The target is a PCI domain-containing protein from a Candidatus Lokiarchaeota archaeon. The site is a mostly helical surface with both polar and hydrophobic side chains, and the binder is a 78-residue minibinder.

Target sequence: MDANHFVRDLNDAKKLMRNEKYLDALCILNKLKEADKAGNFDYNLTHKLYQLISNSQSLYNQQRVLSVVKKISHEQRSISFIDLKEMLNKQENVELDEQILRREVEILILRSLLNCKIKGNDLVF

Starting binder: MSILEKVIEVVETGDEELAEELDEALEDNVGYSDESYEKYYQLEFLLQLFMELKDKMNPEQKEKMLEVMERHIKEFLS

A model of the two together, with the target as the first chain:
Amino acid sequence: MDANHFVRDLNDAKKLMRNEKYLDALCILNKLKEADKAGNFDYNLTHKLYQLISNSQSLYNQQRVLSVVKKISHEQRSISFIDLKEMLNKQENVELDEQILRREVEILILRSLLNCKIKGNDLVF
Amino acid sequence: MSILEKVIEVVETGDEELAEELDEALEDNVGYSDESYEKYYQLEFLLQLFMELKDKMNPEQKEKMLEVMERHIKEFLS
Repeated sequence: MDANHFVRDLNDAKKLMRNEKYLDALCILNKLKEADKAGNFDYNLTHKLYQLISNSQSLYNQQRVLSVVKKISHEQRSISFIDLKEMLNKQENVELDEQILRREVEILILRSLLNCKIKGNDLVF
Repeated sequence: MSILEKVIEVVETGDEELAEELDEALEDNVGYSDESYEKYYQLEFLLQLFMELKDKMNPEQKEKMLEVMERHIKEFLS
């Protein structure tokens, strides 16, 4: 894969991310990751690639967390992060350790997509 | 100016040049592990998020952003 094709695919992944299609973006980005291992691309391209992978994964996780938390918030006043982790795994097939799950919830609150509070090991609605 | 002092000034001012200086200082501290790089990308995401939202944030929201960024920076540098 030449550098022009690599840049074009990076831009396609960024467009998918702007449209919130994070799994489709990751599909492209994972192919670029394999090309980066076989090629000798510029550090700036490699850095952008891994930045987009990390961001797309986190934003996808946030979509799945938001879906589960919105359902829970209609049914109960709080949930522990341990229970949220288990529900996320069973309902959305996403496995996050508690530190990463806490981070994704904090970002959702900072983004004003989730209106709740973290109190100790609990998410309170 | 330390990294922690830089993040305070970035959140207080919203200055783009200071945000770029903060990002460079964070990148200069990345270790040789996948874990260190992942923590750096998380901080970079938070910084970009702040720069996108700063003009819509009230003082309480800015204080919360600063608290989150400081905690992640301390974990990254430890």

All structures and outcomes here are computed predictions, with no experimental check. Each variant is compared with the parent sequence, meaning the best design so far.

## Positions 19 and 27

Does swapping alanine 19 to isoleucine and glutamate 27 to glutamine weaken predicted binding? No, it improves, and this variant becomes the parent sequence.

Both swaps sit in the binder's second helix. Position 19 has no steady target contact either way, and Gln27 loses the glutamate's hydrogen bond to target Tyr43. Elsewhere, binder Tyr41 gains a hydrogen bond to target His47, the Gln42 backbone gains one to Arg103, and Leu49 meets Leu110. The benefit may be indirect, and neither swap can be credited alone.

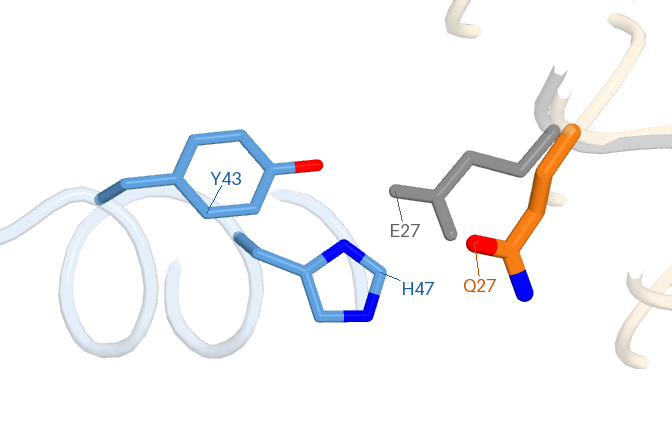
Glutamate 27 to glutamine near target Tyr43 and His47, with the old side chain gray, the new one orange and the target's residues blue. Dashes in these pictures mark polar contacts in a single prediction; the text counts only contacts that most of the models share.

## Positions 42 and 44

Do glutamine 42 to aspartate and glutamate 44 to leucine enhance predicted affinity? No, they diminish it.

In the third helix, Asp42 forms a salt bridge with target Arg103 and a hydrogen bond with Ser54, but its backbone bond to Arg103 is gone. Leucine cannot reproduce Glu44's hydrogen bond to target Gln51 and only grazes His47. Binder Phe45 and Leu49 also lose hydrophobic contacts, so the new salt bridge apparently does not repay the losses.

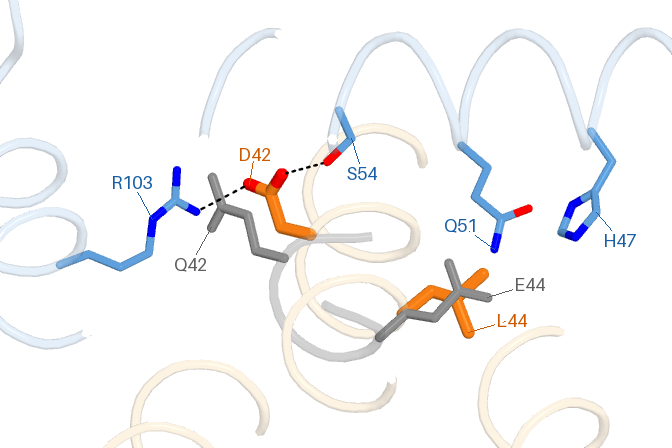
Glutamine 42 to aspartate and glutamate 44 to leucine, with target His47, Gln51, Ser54 and Arg103.

## Positions 41 and 65

How do tyrosine 41 to phenylalanine and methionine 65 to arginine alter the modelled interaction? They greatly weaken it.

In the parent sequence, Tyr41 lies against target His47, Tyr50, Gln51 and Ser54 and hydrogen-bonds to His47, while Met65, in the fourth helix, touches Leu110. The variant cannot be placed reliably on the target, so its contacts are unknown. Removing a hydroxyl or putting charge beside a leucine could each be costly.

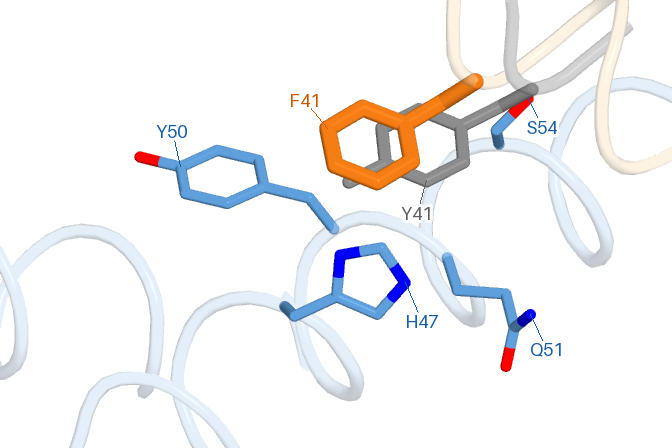
Tyrosine 41 to phenylalanine, with target His47, Tyr50, Gln51 and Ser54.

## Positions 41 and 45

Is predicted binding worse with tyrosine 41 to phenylalanine and phenylalanine 45 to arginine? Yes, far worse.

Phe41 keeps the ring's packing but cannot hydrogen-bond to target His47. Arg45 still touches target Asn55 but gives up Leu59 and Ile107, and binder Leu46 leaves Ile107 too. A charged chain probably suits this hydrophobic patch poorly, though the missing hydroxyl may share the blame.

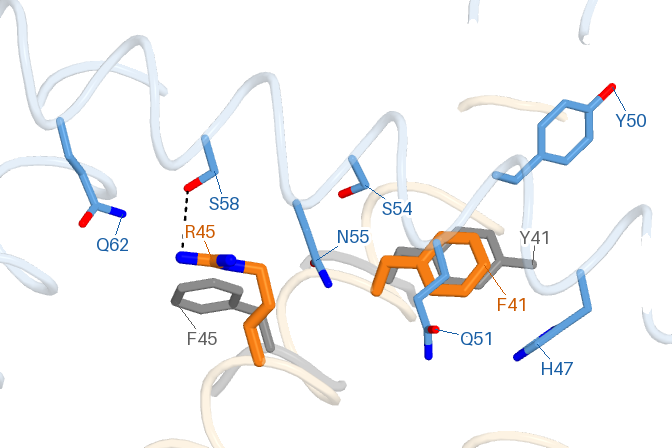
Tyrosine 41 to phenylalanine and phenylalanine 45 to arginine, with target residues including His47, Tyr50, Gln51 and Asn55.

## Position 64

Does lysine 64 to leucine raise predicted affinity? Yes, by a large margin, and the swap is carried into the new parent sequence.

Lys64, in the fourth helix, touches only target Leu110, whereas leucine nestles against Glu106, Ile109 and Leu110. Nearby, binder Leu53 reaches target Arg111, Glu60 forms a salt bridge with Lys117, and Gln61 hydrogen-bonds to the Ile109 backbone. A branched, uncharged side chain seems to seat this region better, outweighing the packing lost between binder Tyr41 and target Ser54 and between Val68 and Leu110.

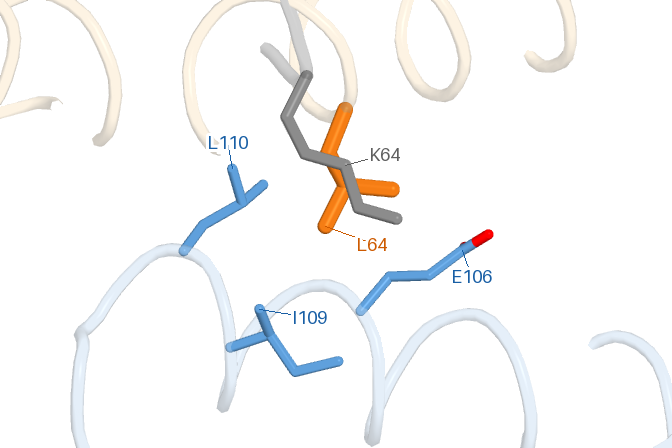
Lysine 64 to leucine, with target Glu106, Ile109 and Leu110.

## Position 45

What does phenylalanine 45 to tyrosine do to the predicted interaction? It leaves it about the same.

The ring stays against target Asn55 and Ile107, trading contact with Leu59 for a hydrogen bond to Gln62. The exchange appears even, so the parent sequence keeps phenylalanine.

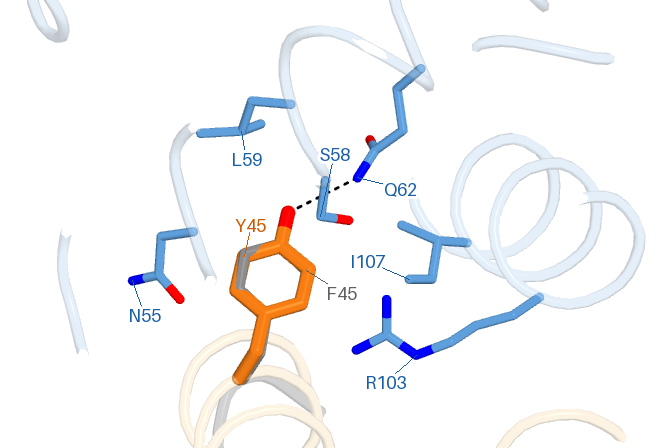
Phenylalanine 45 to tyrosine, with target residues including Asn55, Leu59, Gln62 and Ile107.

## Positions 27 and 72

Is the binder expected to bind worse after glutamine 27 to histidine and histidine 72 to glutamine? No, about as well.

His27 restores a hydrogen bond to target Tyr43, and binder Glu38 gains one to Ser54. In the fourth helix, Gln72 touches and hydrogen-bonds to target Arg103 just as histidine does. The added bonds bring no clear benefit, perhaps because exposed polar groups are already well served by water.

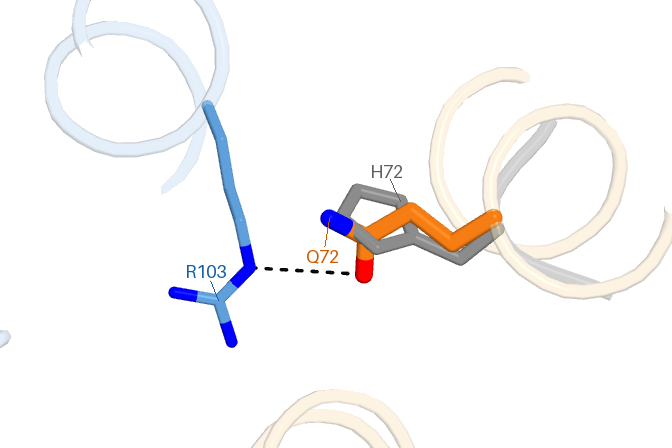
Histidine 72 to glutamine, with target Arg103.

## Position 57

Does methionine 57 to glutamate strengthen modelled binding? No, it weakens it sharply.

From the loop between the third and fourth helices, Met57 rests on target Leu110, while glutamate finds no lasting partner. Binder Gln61 and His72 lose hydrogen bonds to target Ile109 and Arg103, and binder Glu67 comes close to the like-charged Glu106. The methionine's hydrophobic cover of Leu110 probably helps position the neighbouring helix.

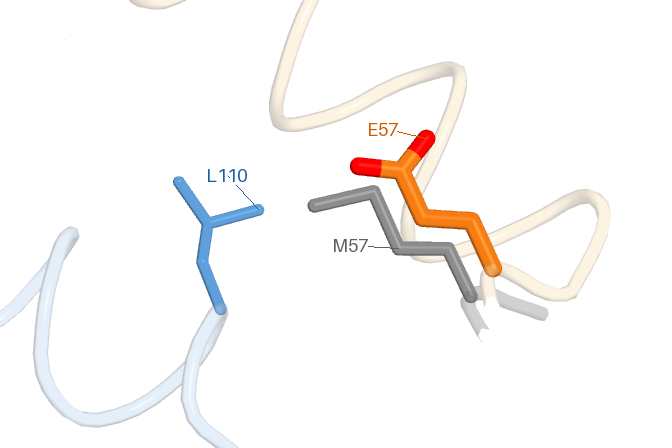
Methionine 57 to glutamate, with target Leu110.

## Positions 46 and 49

How do leucine 46 to methionine and leucine 49 to glutamate affect the computed interaction? It is greatly diminished.

Both sit in the third helix. Met46 contacts target Arg103 instead of Ile107, and Glu49 trades packing against Leu110 and Arg111 for a salt bridge with Arg111. Hydrogen bonds from binder Gln42, Gln61 and His72 also vanish. Charge pairing seems a poor substitute for hydrophobic fit, although the swaps cannot be judged separately.

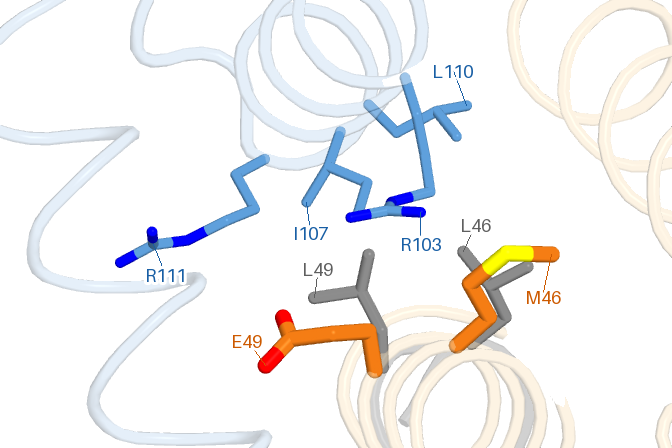
Leucine 49 to glutamate and leucine 46 to methionine, with target Arg103, Ile107, Leu110 and Arg111.

## Positions 14 and 72

Do glycine 14 to alanine and histidine 72 to glutamine worsen predicted binding? No, it stays about level.

Position 14 lies in a loop and has no steady target contact as either residue. Gln72 preserves the contacts with target Arg103, so the interface is essentially unchanged.

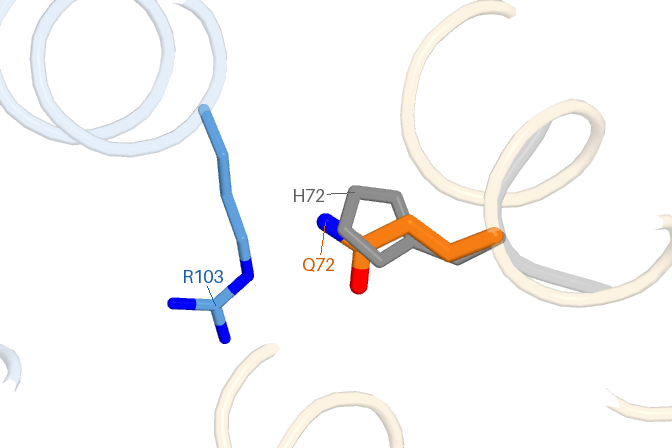
Histidine 72 to glutamine beside target Arg103.

## Position 34

Does aspartate 34 to glutamate enhance expected affinity? No, it is comparable.

Asp34, in the third helix, has no stable partner on the target. The longer glutamate forms a salt bridge with target Lys33, and binder Tyr41 gains a hydrogen bond to the His47 backbone. A salt bridge at the edge of the site may be too exposed to add much.

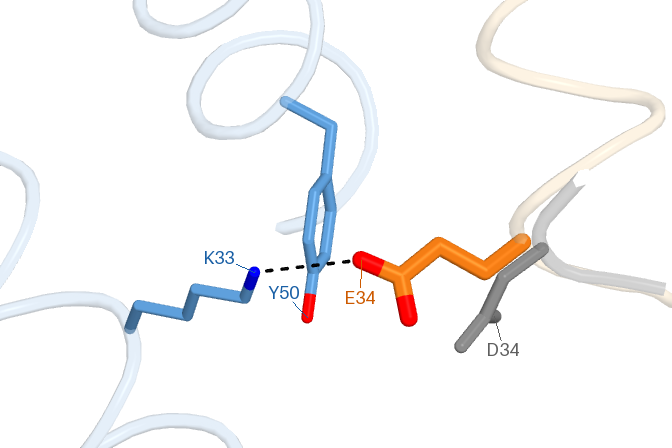
Aspartate 34 to glutamate, with target Lys33 and Tyr50.

## Positions 48 and 72

How do glutamine 48 to glutamate and histidine 72 to glutamine change the predicted interaction? They leave it largely unaltered.

Gln48, in the third helix, only brushes target Gln51 and Asn55, and glutamate brushes just Gln51, so there is probably little to lose. Gln72 again takes over histidine's contacts with target Arg103.

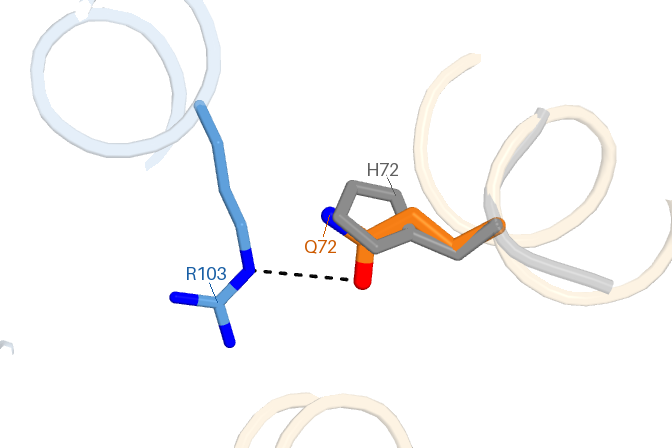
Histidine 72 to glutamine next to target Arg103.

## Positions 45 and 72

Is modelled binding poorer with phenylalanine 45 to tyrosine and histidine 72 to glutamine? No, it is much the same.

Tyr45 lies against target Asn55 and Ile107 but not Leu59, and Gln72 holds Arg103. This time the tyrosine makes no hydrogen bond to target Gln62, which suggests that its ring matters more than its hydroxyl.

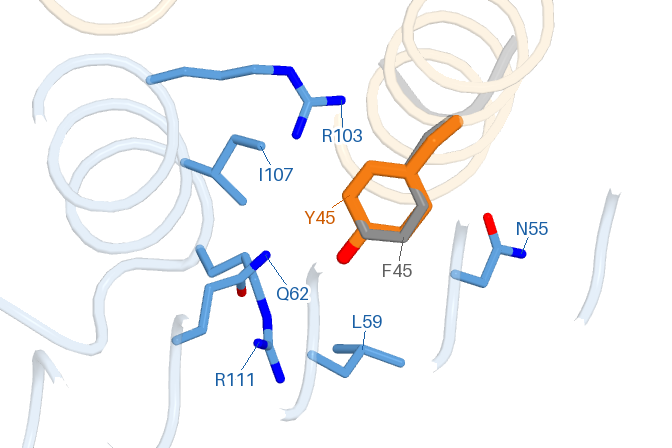
Phenylalanine 45 to tyrosine, with target residues including Asn55, Leu59, Gln62 and Ile107.

## Positions 45 and 71

Do phenylalanine 45 to threonine and arginine 71 to glutamine improve predicted affinity? No, it falls steeply.

The small Thr45 hydrogen-bonds to target Ser54 and Asn55 but no longer covers Leu59 and Ile107. In the fourth helix, Gln71 loses arginine's salt bridge and hardly reaches target Glu106. Either loss could be responsible, though both variants lacking a ring at position 45 fare badly.

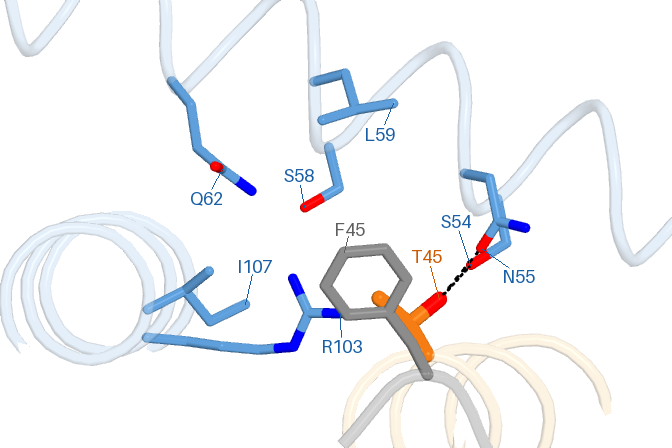
Phenylalanine 45 to threonine, with target residues including Ser54, Asn55, Leu59 and Ile107.

## Position 72

What does histidine 72 to glutamine do to the computed interaction on its own? It makes no clear difference.

Glutamine's amide can hydrogen-bond much as histidine's ring does, and both residues bond to and rest against target Arg103. The parent sequence keeps histidine.

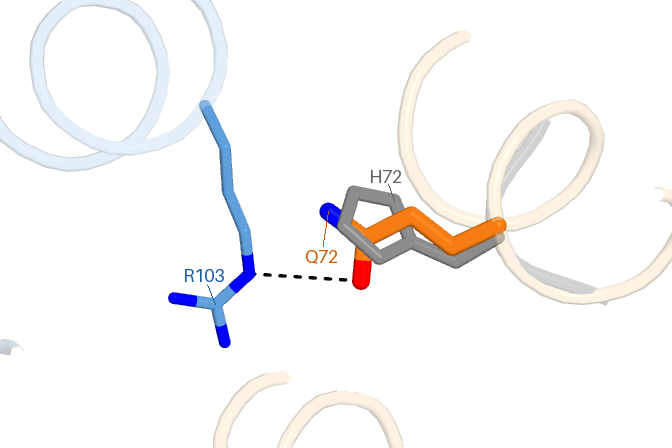
Histidine 72 to glutamine, with target Arg103.

## Positions 27 and 64

Is predicted binding worse after glutamine 27 to glutamate and leucine 64 to lysine? Yes, it is worse.

Both swaps restore starting residues. Glu27 regains its hydrogen bond to target Tyr43, but Lys64 touches only Leu110, and the contacts of binder Leu53 with Arg111, Glu60 with Lys117 and Gln61 with Ile109 disappear. This mirrors the effect of introducing leucine alone, so position 64 is the likelier cause.

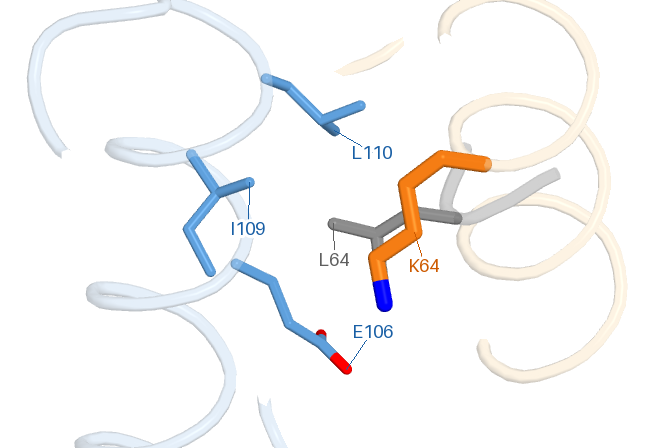
Leucine 64 to lysine, with target Glu106, Ile109 and Leu110.

## What the target wants

The best design carries alanine 19 to isoleucine, glutamate 27 to glutamine and lysine 64 to leucine. Its interface is modelled with confidence, and it is predicted to bind far better than the starting binder.

Final binder: MSILEKVIEVVETGDEELIEELDEALQDNVGYSDESYEKYYQLEFLLQLFMELKDKMNPEQKELMLEVMERHIKEFLS

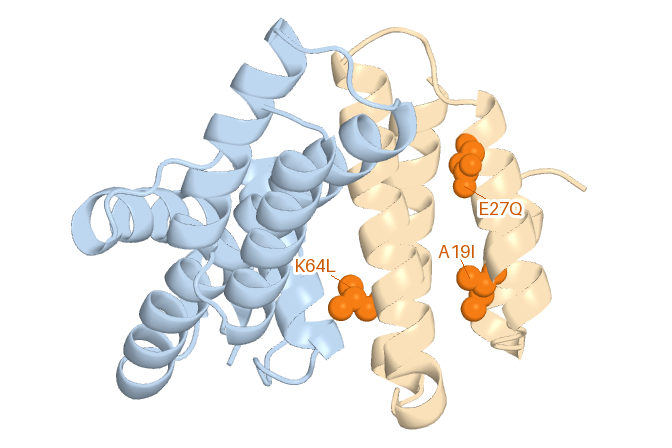
The final complex, with the target pale blue, the binder pale orange and the side chains that differ from the start as orange spheres.

The predictions favor hydrophobic cover around target Ile107, Ile109 and Leu110. The clearest evidence is for binder Leu64 and Met57, each much better than the charged residue tried in its place. Paired swaps also argue for keeping Leu46, Leu49 and Met65, and for an aromatic ring at position 45, where phenylalanine and tyrosine serve equally.

Around that core, the predictions favor retaining binder Tyr41 against target His47, Gln42 at Arg103, Glu44 at Gln51 and Arg71 at Glu106, although none was swapped alone. Position 72 accepts histidine or glutamine against Arg103, and positions 14, 34 and 48 tolerate the conservative swaps tried.

The main thing to avoid is trading hydrophobic packing for charge or for a small polar side chain. In these models, a new salt bridge or hydrogen bond is no guarantee of better binding.